The target is a metal-binding protein from Methanobacteriaceae.

Target sequence: MKEVDDYKFLEKSALEHGFADAKVIPMDKVVIEDRLRLQCMGSCFQHGKNLKCPPYAPSMAEFRKILNEYSFAMVIKFKPPEISDEMIVKYGLNDIENDKVSLIQELETQSINAVKNQDIDKSMMMRSDFSGPCKNALMAMLELEKAAFKQGYTLATTFFYGACYLCETCNVKNGICLNPEISRFSAEAAGINIVKTAANAGMGFKFPIKEEELGGMVILFID

Starting minibinder: MSQKEIKILIKKAEKILLENDDEDWNQLHALYVYLVQLYRGEPPNKYHEPTPKEVLKEFKKLVSN

Co-folded model of the target and the binder:
Amino acid sequence: MKEVDDYKFLEKSALEHGFADAKVIPMDKVVIEDRLRLQCMGSCFQHGKNLKCPPYAPSMAEFRKILNEYSFAMVIKFKPPEISDEMIVKYGLNDIENDKVSLIQELETQSINAVKNQDIDKSMMMRSDFSGPCKNALMAMLELEKAAFKQGYTLATTFFYGACYLCETCNVKNGICLNPEISRFSAEAAGINIVKTAANAGMGFKFPIKEEELGGMVILFID
Amino acid sequence: MSQKEIKILIKKAEKILLENDDEDWNQLHALYVYLVQLYRGEPPNKYHEPTPKEVLKEFKKLVSN
């Protein structure tokens, strides 16, 4: 019978690959909610424009069947992106406290407001500016899948941060992913409530907010 | 492809993936996962599904070199 401690080598590997934090949890601490698909269907401009999003992504019934085969998962927090002087000017951050926590929180507010206001041009600009740091985190997640494979967990799989951004325009027209070996579904598309799941893992928000608390969160299903 | 053929490819890919760490590792692993799905009778993702001919061609390229 396997225990959380049997998978702790992956937590160590995640930290070695530069992630800010990583915790293995049993599947009964992973929170899956069908209603999260409403966000993908109702408010995301990627709906119908990305092979990793609805309606092309598996249904909730299909995802639940797949994820129920796993007994353990690892919640991972990645480090926030670096904020260059160019970005400070571009996003009007000069009046914000010049510390990483304050700058990232303002950028998150701008991103949320761009989506809420249906400012597609700003949403696409922010996605373009920040897709590079997320690609590095995705490649590190693939190294964790490999580390799991080498220990006999041959079907370990990543649910990543946000819609796939590997191509400028997703190849929905032809129905064929151009990067099938590295593209991954988002936690939200699978109905994974990553915030509640992270809280169950002991990775909830702590005060005062520190740099390591600002990164996005992803999940690796191990075994 | 027959179940026997699929099982042979799975075992061959598994050995290579355990023993190697080359630049094609992720490509072979993606094929490995697809072959496991076929072997288990699981429905493949229809929007990411290569044809059996394409699978065999890519597998030969990655394994036999």

Every structure and binding outcome here comes from computational prediction, and none from measurement.

## Design 1: E14Q/N20V/Y32D

In the starting binder, Tyr32 on helix 2 rests against target Phe149 and Thr154, hydrogen bonding to the latter. Glu14 on helix 1 grazes that pair, and the backbone of loop residue Asn20 bonds to target Lys150. The E14Q/N20V/Y32D form is predicted to perform far worse than the start. No reliable pose emerges, but a charged aspartate plausibly makes a poor partner for the Phe149 ring.

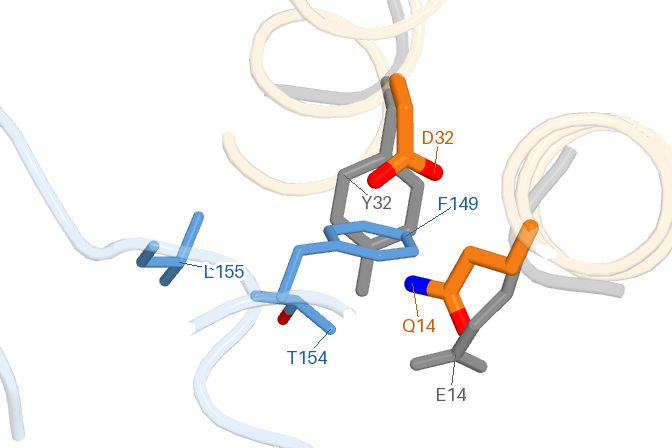
Y32D and E14Q beside target Phe149, Thr154 and Leu155, with old side chains gray, new ones orange and target residues blue. These views use one predicted model apiece and draw its polar contacts as dashes; the text goes by what most predictions agree on, which may be fewer bonds.

## Design 2: H29R/Y47H

Binder His29 on helix 2 touches target Phe149 and bonds to the Thr154 backbone, while Tyr47 on helix 3 leans on target Leu51 and Tyr56. Engineered into the starting binder, H29R/Y47H tightens predicted binding, making this the current lead. Arg29 keeps the old contacts and adds a salt bridge to target Glu145 and a bond to the Ala156 backbone. These may outweigh its closeness to the target's positive Arg184. Binder His47 makes only glancing contact.

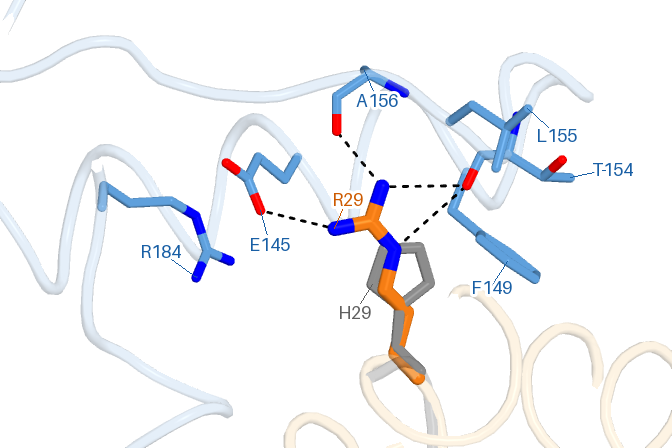
H29R with target Glu145, Phe149, Thr154, Ala156 and Arg184.

## Design 3: E14W/A30I/H47N

In the current lead, Glu14 lies against target Phe149, Ala30 on helix 2 meets target Glu181, and His47 skims target Tyr56 and Gly175. E14W/A30I/H47N is expected to give a much poorer binder. Trp14 keeps its partner and Ile30 adds target Pro180, but binder Leu17 and Leu18 lose their backbone bonds to target Lys150. The extra bulk may shift helix 1.

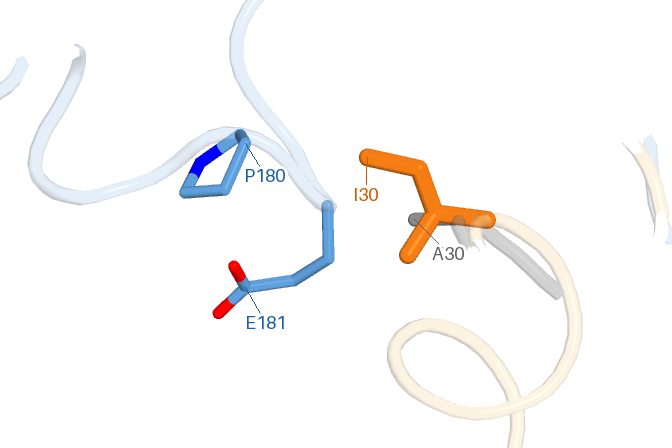
A30I with target Pro180 and Glu181.

## Design 4: L18W/A30L/V33N

Binder Leu18 on helix 1 contacts target Phe149 and Lys150, Ala30 meets target Glu181, and Val33 brushes target Leu155. The L18W/A30L/V33N form performs far worse in prediction than the current lead. Trp18 holds target Lys150 but gives up Phe149, Leu30 reaches target Pro180, and binder Leu17 loses its backbone bond. Both enlargements of position 30 accompany large losses, suggesting limited room, though neither is isolated.

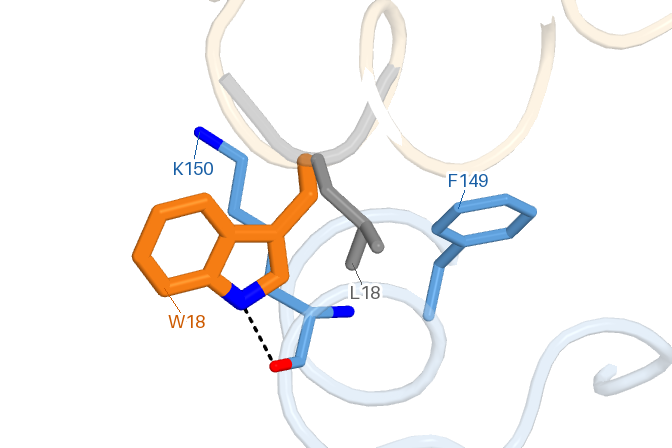
L18W with target Phe149 and Lys150.

## Design 5: E14D/L17A/N45Y

Binder Glu14 and Leu17 both touch target Phe149, while loop residue Asn45 just reaches target Gly175. Built into the current lead, E14D/L17A/N45Y greatly loosens modelled binding. There is no dependable pose to interpret, though trimming Leu17 could remove hydrophobic cover from the target's ring.

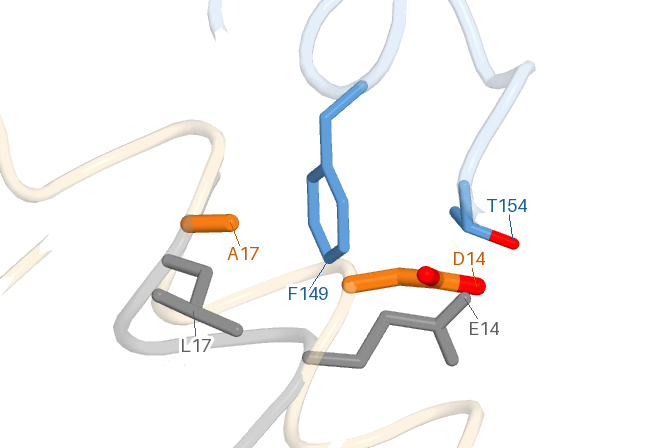
L17A and E14D with target Phe149 and Thr154.

## Design 6: D21Y/Y32T

Binder loop residue Asp21 forms a salt bridge with target Lys146, and Tyr32 covers target Phe149 and Thr154. With D21Y/Y32T, the prediction is a much poorer binder than the current lead. Its placement is uncertain, and the lost charge, the lost ring or both could be responsible.

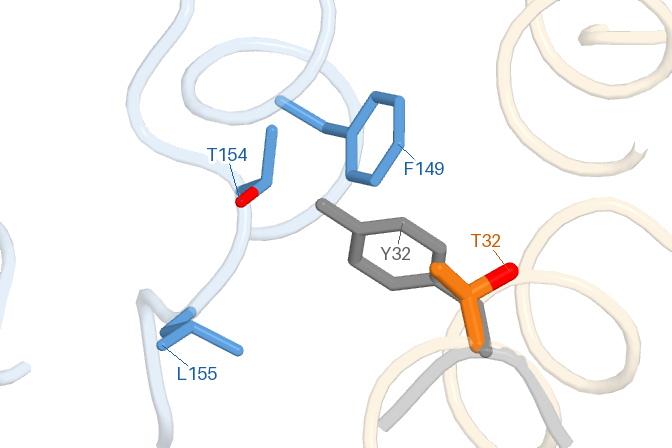
Y32T laid onto the earlier design's pose, with target Phe149, Thr154 and Leu155.

## Design 7: N45Y/P52L/V55I

Binder Asn45 only grazes target Gly175, and Pro52 and Val55 on helix 3 have no consistent partners. The N45Y/P52L/V55I form is predicted to perform far better and becomes the current lead. Tyr45 nestles among target Lys52, Tyr56, Pro58 and Phe185, hydrogen bonding to the backbones of Leu51 and Tyr56. Binder Leu52 meets target Pro180, His47 settles against target Leu51 and Tyr56, and Ile55 stays uninvolved.

A ring tipped with a hydroxyl seems well suited to these target loops, although the mutations share the credit. N45Y also appears in design 5, which points suspicion there toward the helix 1 changes.

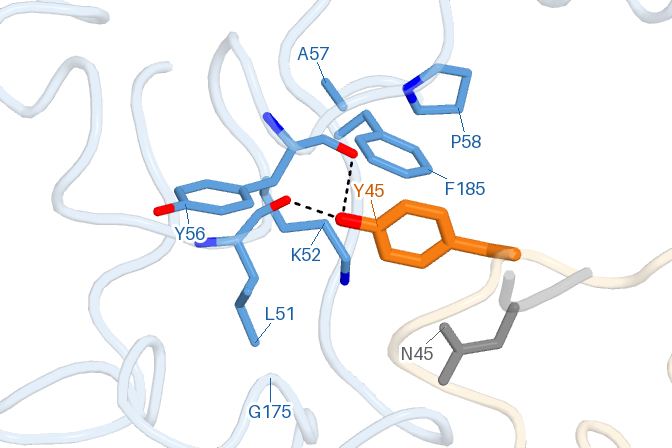
N45Y with target Leu51, Lys52, Tyr56, Pro58 and Phe185.

## Design 8: Q27R/R29T/R40K

On binder helix 2, Gln27 skims target Glu181, while Arg29 and Arg40 pair with target Glu145 and Glu69, respectively. Introduced into the current lead, Q27R/R29T/R40K loosens predicted binding. Thr29 has no steady contact, and Arg27 and Lys40 scarcely reach the target. Losing both salt bridges and Arg29's hydrogen bonds is a likely cause.

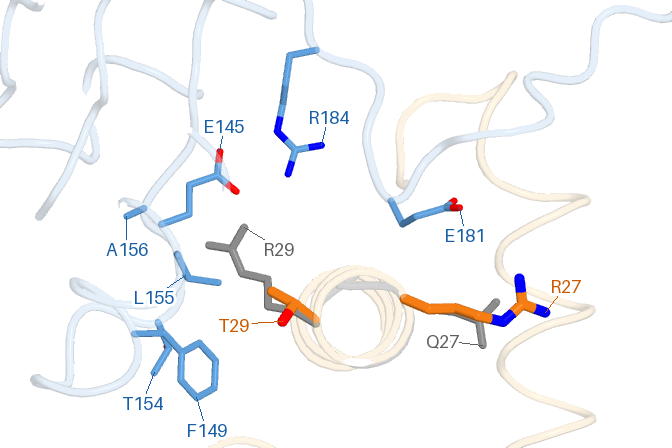
R29T and Q27R with target Glu145, Phe149, Thr154, Ala156 and Glu181.

## Design 9: Y45N/H47Y/T51I

Binder Tyr45 and His47 both contact target Leu51 and Tyr56, while binder Thr51 bonds to the target's Cys177 backbone and touches Pro180. Y45N/H47Y/T51I is expected to be on par with the current lead. Asn45 loses nearly all the tyrosine's contacts, but Tyr47 stays seated and Ile51 adds target Ile176. That hydrophobic contact may compensate, and Tyr45 is evidently dispensable in this combination.

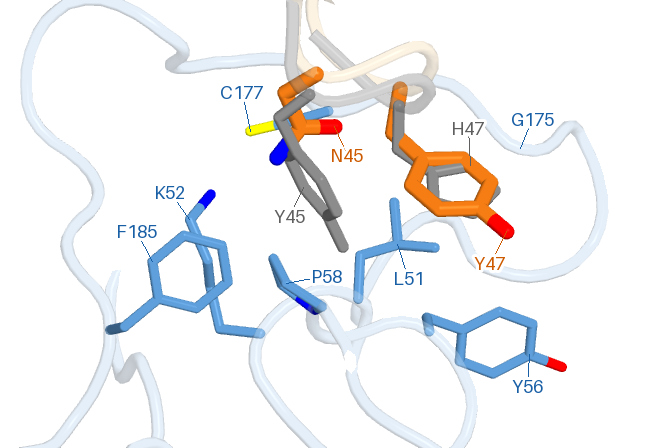
H47Y and Y45N with target Leu51, Tyr56, Gly175, Cys177 and Phe185.

## Design 10: L52Q/E58K

On binder helix 3, Leu52 touches target Pro180 and Glu58 has no regular partner. The L52Q/E58K form performs on a par with the current lead in prediction. Gln52 still meets the proline and Lys58 stays free, suggesting that position 52 need not be strictly hydrophobic.

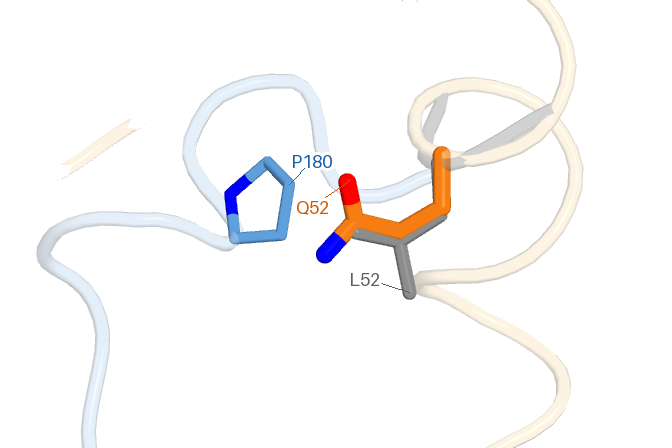
L52Q with target Pro180.

## Design 11: E14D/L18K

Binder Glu14 now only brushes target Phe149 and Thr154, while Leu18 touches Phe149 and bonds through its backbone to target Lys150. Engineered into the current lead, E14D/L18K preserves predicted binding. Asp14 stays peripheral. Lys18 loses the bond but still lies against the ring, probably through its hydrocarbon stem. Tolerance of E14D leaves L17A the likeliest culprit in design 5.

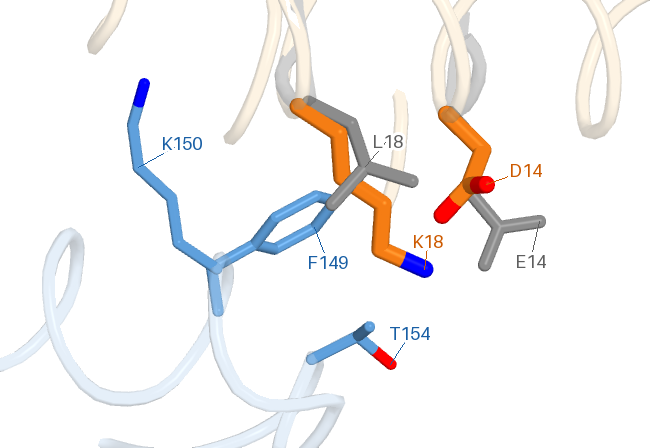
L18K and E14D with target Phe149, Lys150 and Thr154.

## Design 12: E14K/Y32F

Binder Glu14 sits at the edge of target Phe149, and Tyr32 hydrogen bonds to target Thr154. E14K/Y32F gives a binder predicted to roughly match the current lead. Both new side chains contact Phe149, and Phe32 still touches Thr154 without the bond. The ring at position 32 therefore seems more important than its hydroxyl.

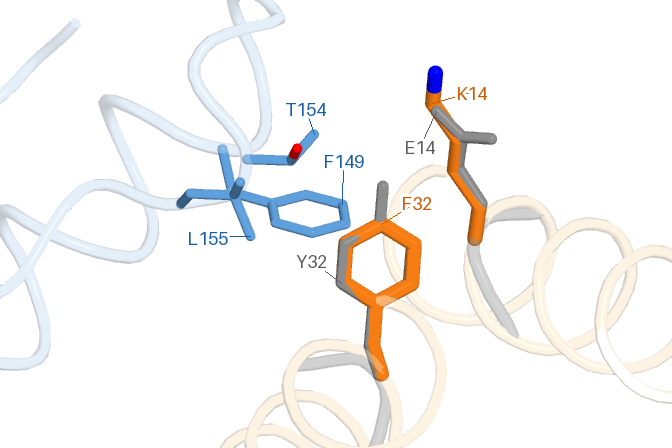
Y32F and E14K with target Phe149, Thr154 and Leu155.

## Design 13: L18K/H47Y

Binder Leu18 contacts target Phe149 and Lys150. His47 rests on target Leu51, Tyr56 and Gly175 and bonds to the Gly175 and Cys177 backbones. The L18K/H47Y form is predicted to perform far worse than the current lead. Lys18 keeps its contacts, but Tyr47 retains only Tyr56, and binder His48 loses its bond to target Lys52. A displaced helix 3 may be to blame. Each mutation is tolerated in an earlier design, and the contacts do not explain why this pairing differs.

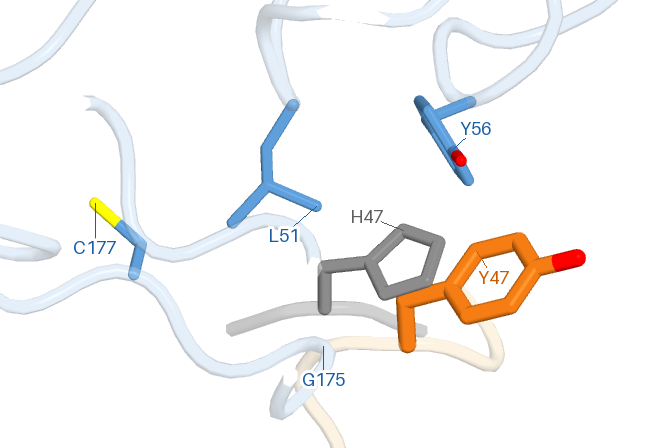
H47Y with target Leu51, Tyr56, Gly175 and Cys177.

## Design 14: R29H/H47S/H48F

Binder Arg29 pairs with target Glu145, His47 bonds to target Gly175 and Cys177, and His48 touches target Lys52, Cys177 and Pro180. Built into the current lead, R29H/H47S/H48F preserves modelled binding. His29 loses the salt bridge but, unlike threonine, keeps target Phe149 and the Thr154 backbone bond, which may matter more. Ser47 retains both hydrogen bonds, and Phe48 trades a bond to target Lys52 for contact with Ser183.

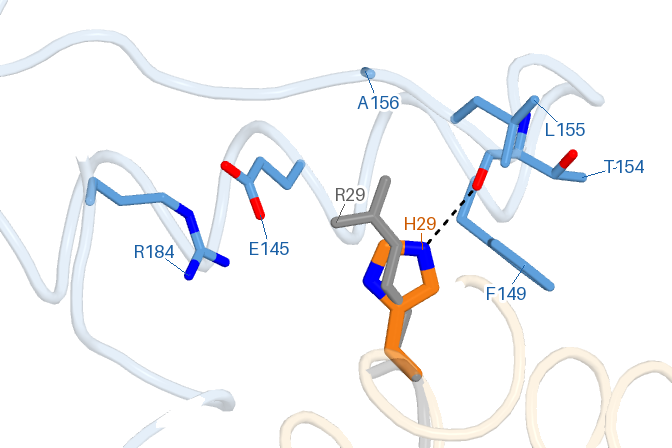
R29H with target Glu145, Phe149, Thr154, Ala156 and Arg184.

## Design 15: D21E/Q27K/H47Y

Binder Asp21 pairs with target Lys146 near the negative Glu143, Gln27 grazes target Glu181, and His47 bonds to target Gly175 and Cys177. D21E/Q27K/H47Y is expected to bind about as well as the current lead. Glu21 moves its salt bridge to target Lys150, apparently an adequate substitute. Lys27 remains marginal, and Tyr47 keeps its packing and the Cys177 bond, as in design 9.

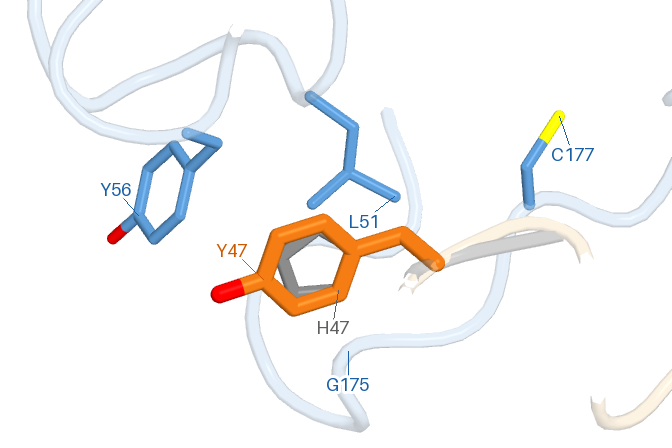
H47Y beside target Leu51, Tyr56, Gly175 and Cys177.

## Design 16: R40W/Y45L

Binder Arg40 forms a salt bridge with target Glu69, and Tyr45 bonds to the backbones of target Leu51 and Tyr56. The R40W/Y45L form performs worse in prediction than the current lead. Trp40 finds no steady partner, Leu45 keeps only target Pro58 and Phe185, and binder His47 loses target Tyr56 and Gly175. The missing polar contacts probably contribute, though the two mutations cannot be separated.

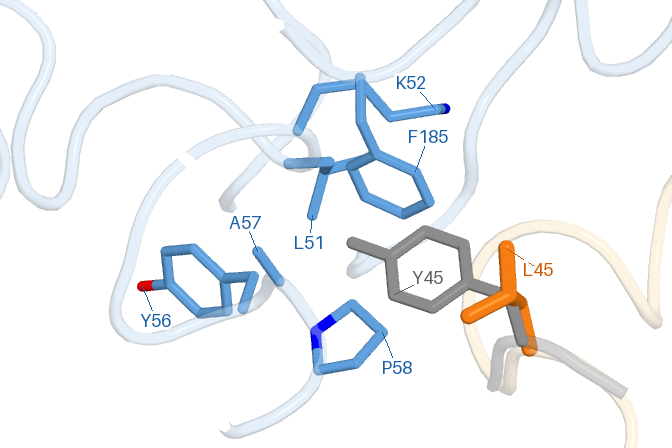
Y45L with target Leu51, Lys52, Tyr56, Pro58 and Phe185.

## Design 17: N20D/Q27L

The backbone of binder Asn20 bonds to target Lys150, and Gln27 skims target Glu181. Engineered into the current lead, N20D/Q27L preserves predicted binding. Asp20 keeps the bond, presumably because it does not involve the side chain. Leu27 sits against Glu181 without evident benefit.

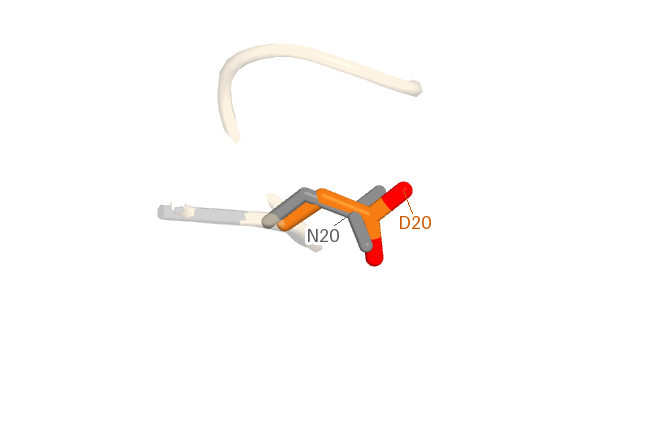
N20D, with no target residue close enough to be drawn.

## What the predictions favor

The best design overall is design 7, which carries H29R/N45Y/Y47H/P52L/V55I and is predicted to bind far better than the start, with a confidently modelled interface.

Final sequence: MSQKEIKILIKKAEKILLENDDEDWNQLRALYVYLVQLYRGEPPYKHHEPTLKEILKEFKKLVSN

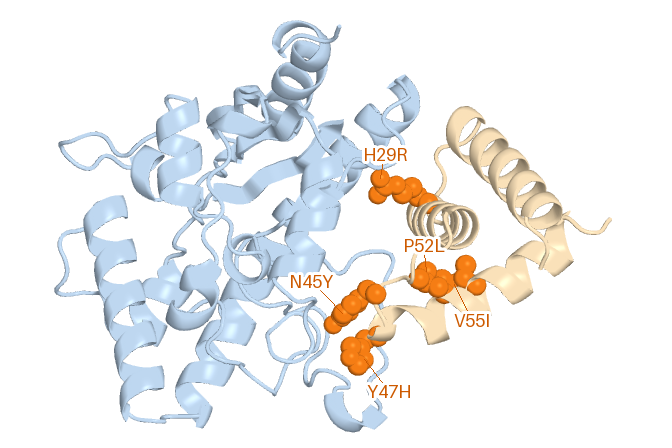
The final complex, with the target pale blue, the binder pale orange and side chains that differ from the start as orange spheres.

Because every design changes several residues, preferences at single positions are inferences. The predictions favor surrounding target Phe149 with binder Leu17, Trp25, an aromatic ring at 32 and a leucine-like chain at 18. Nearby, an acidic residue at binder position 21 suits target Lys146 or Lys150. Arginine or histidine at 29 reaches the target's Thr154 backbone, and Arg40 pairs with target Glu69.

Against the target's loops, the predictions favor tyrosine at binder position 45, although asparagine serves alongside Tyr47 and Ile51. Position 47 accepts histidine, serine or tyrosine where its backbone bond to target Cys177 survives. Binder positions 14, 27, 48 and 52 allow some variety.

The changes to avoid are those that accompany predicted losses: alanine at 17, bulk at 30, a nonaromatic residue at 32, threonine at 29, replacement of Arg40, leucine at 45, and L18K combined with H47Y.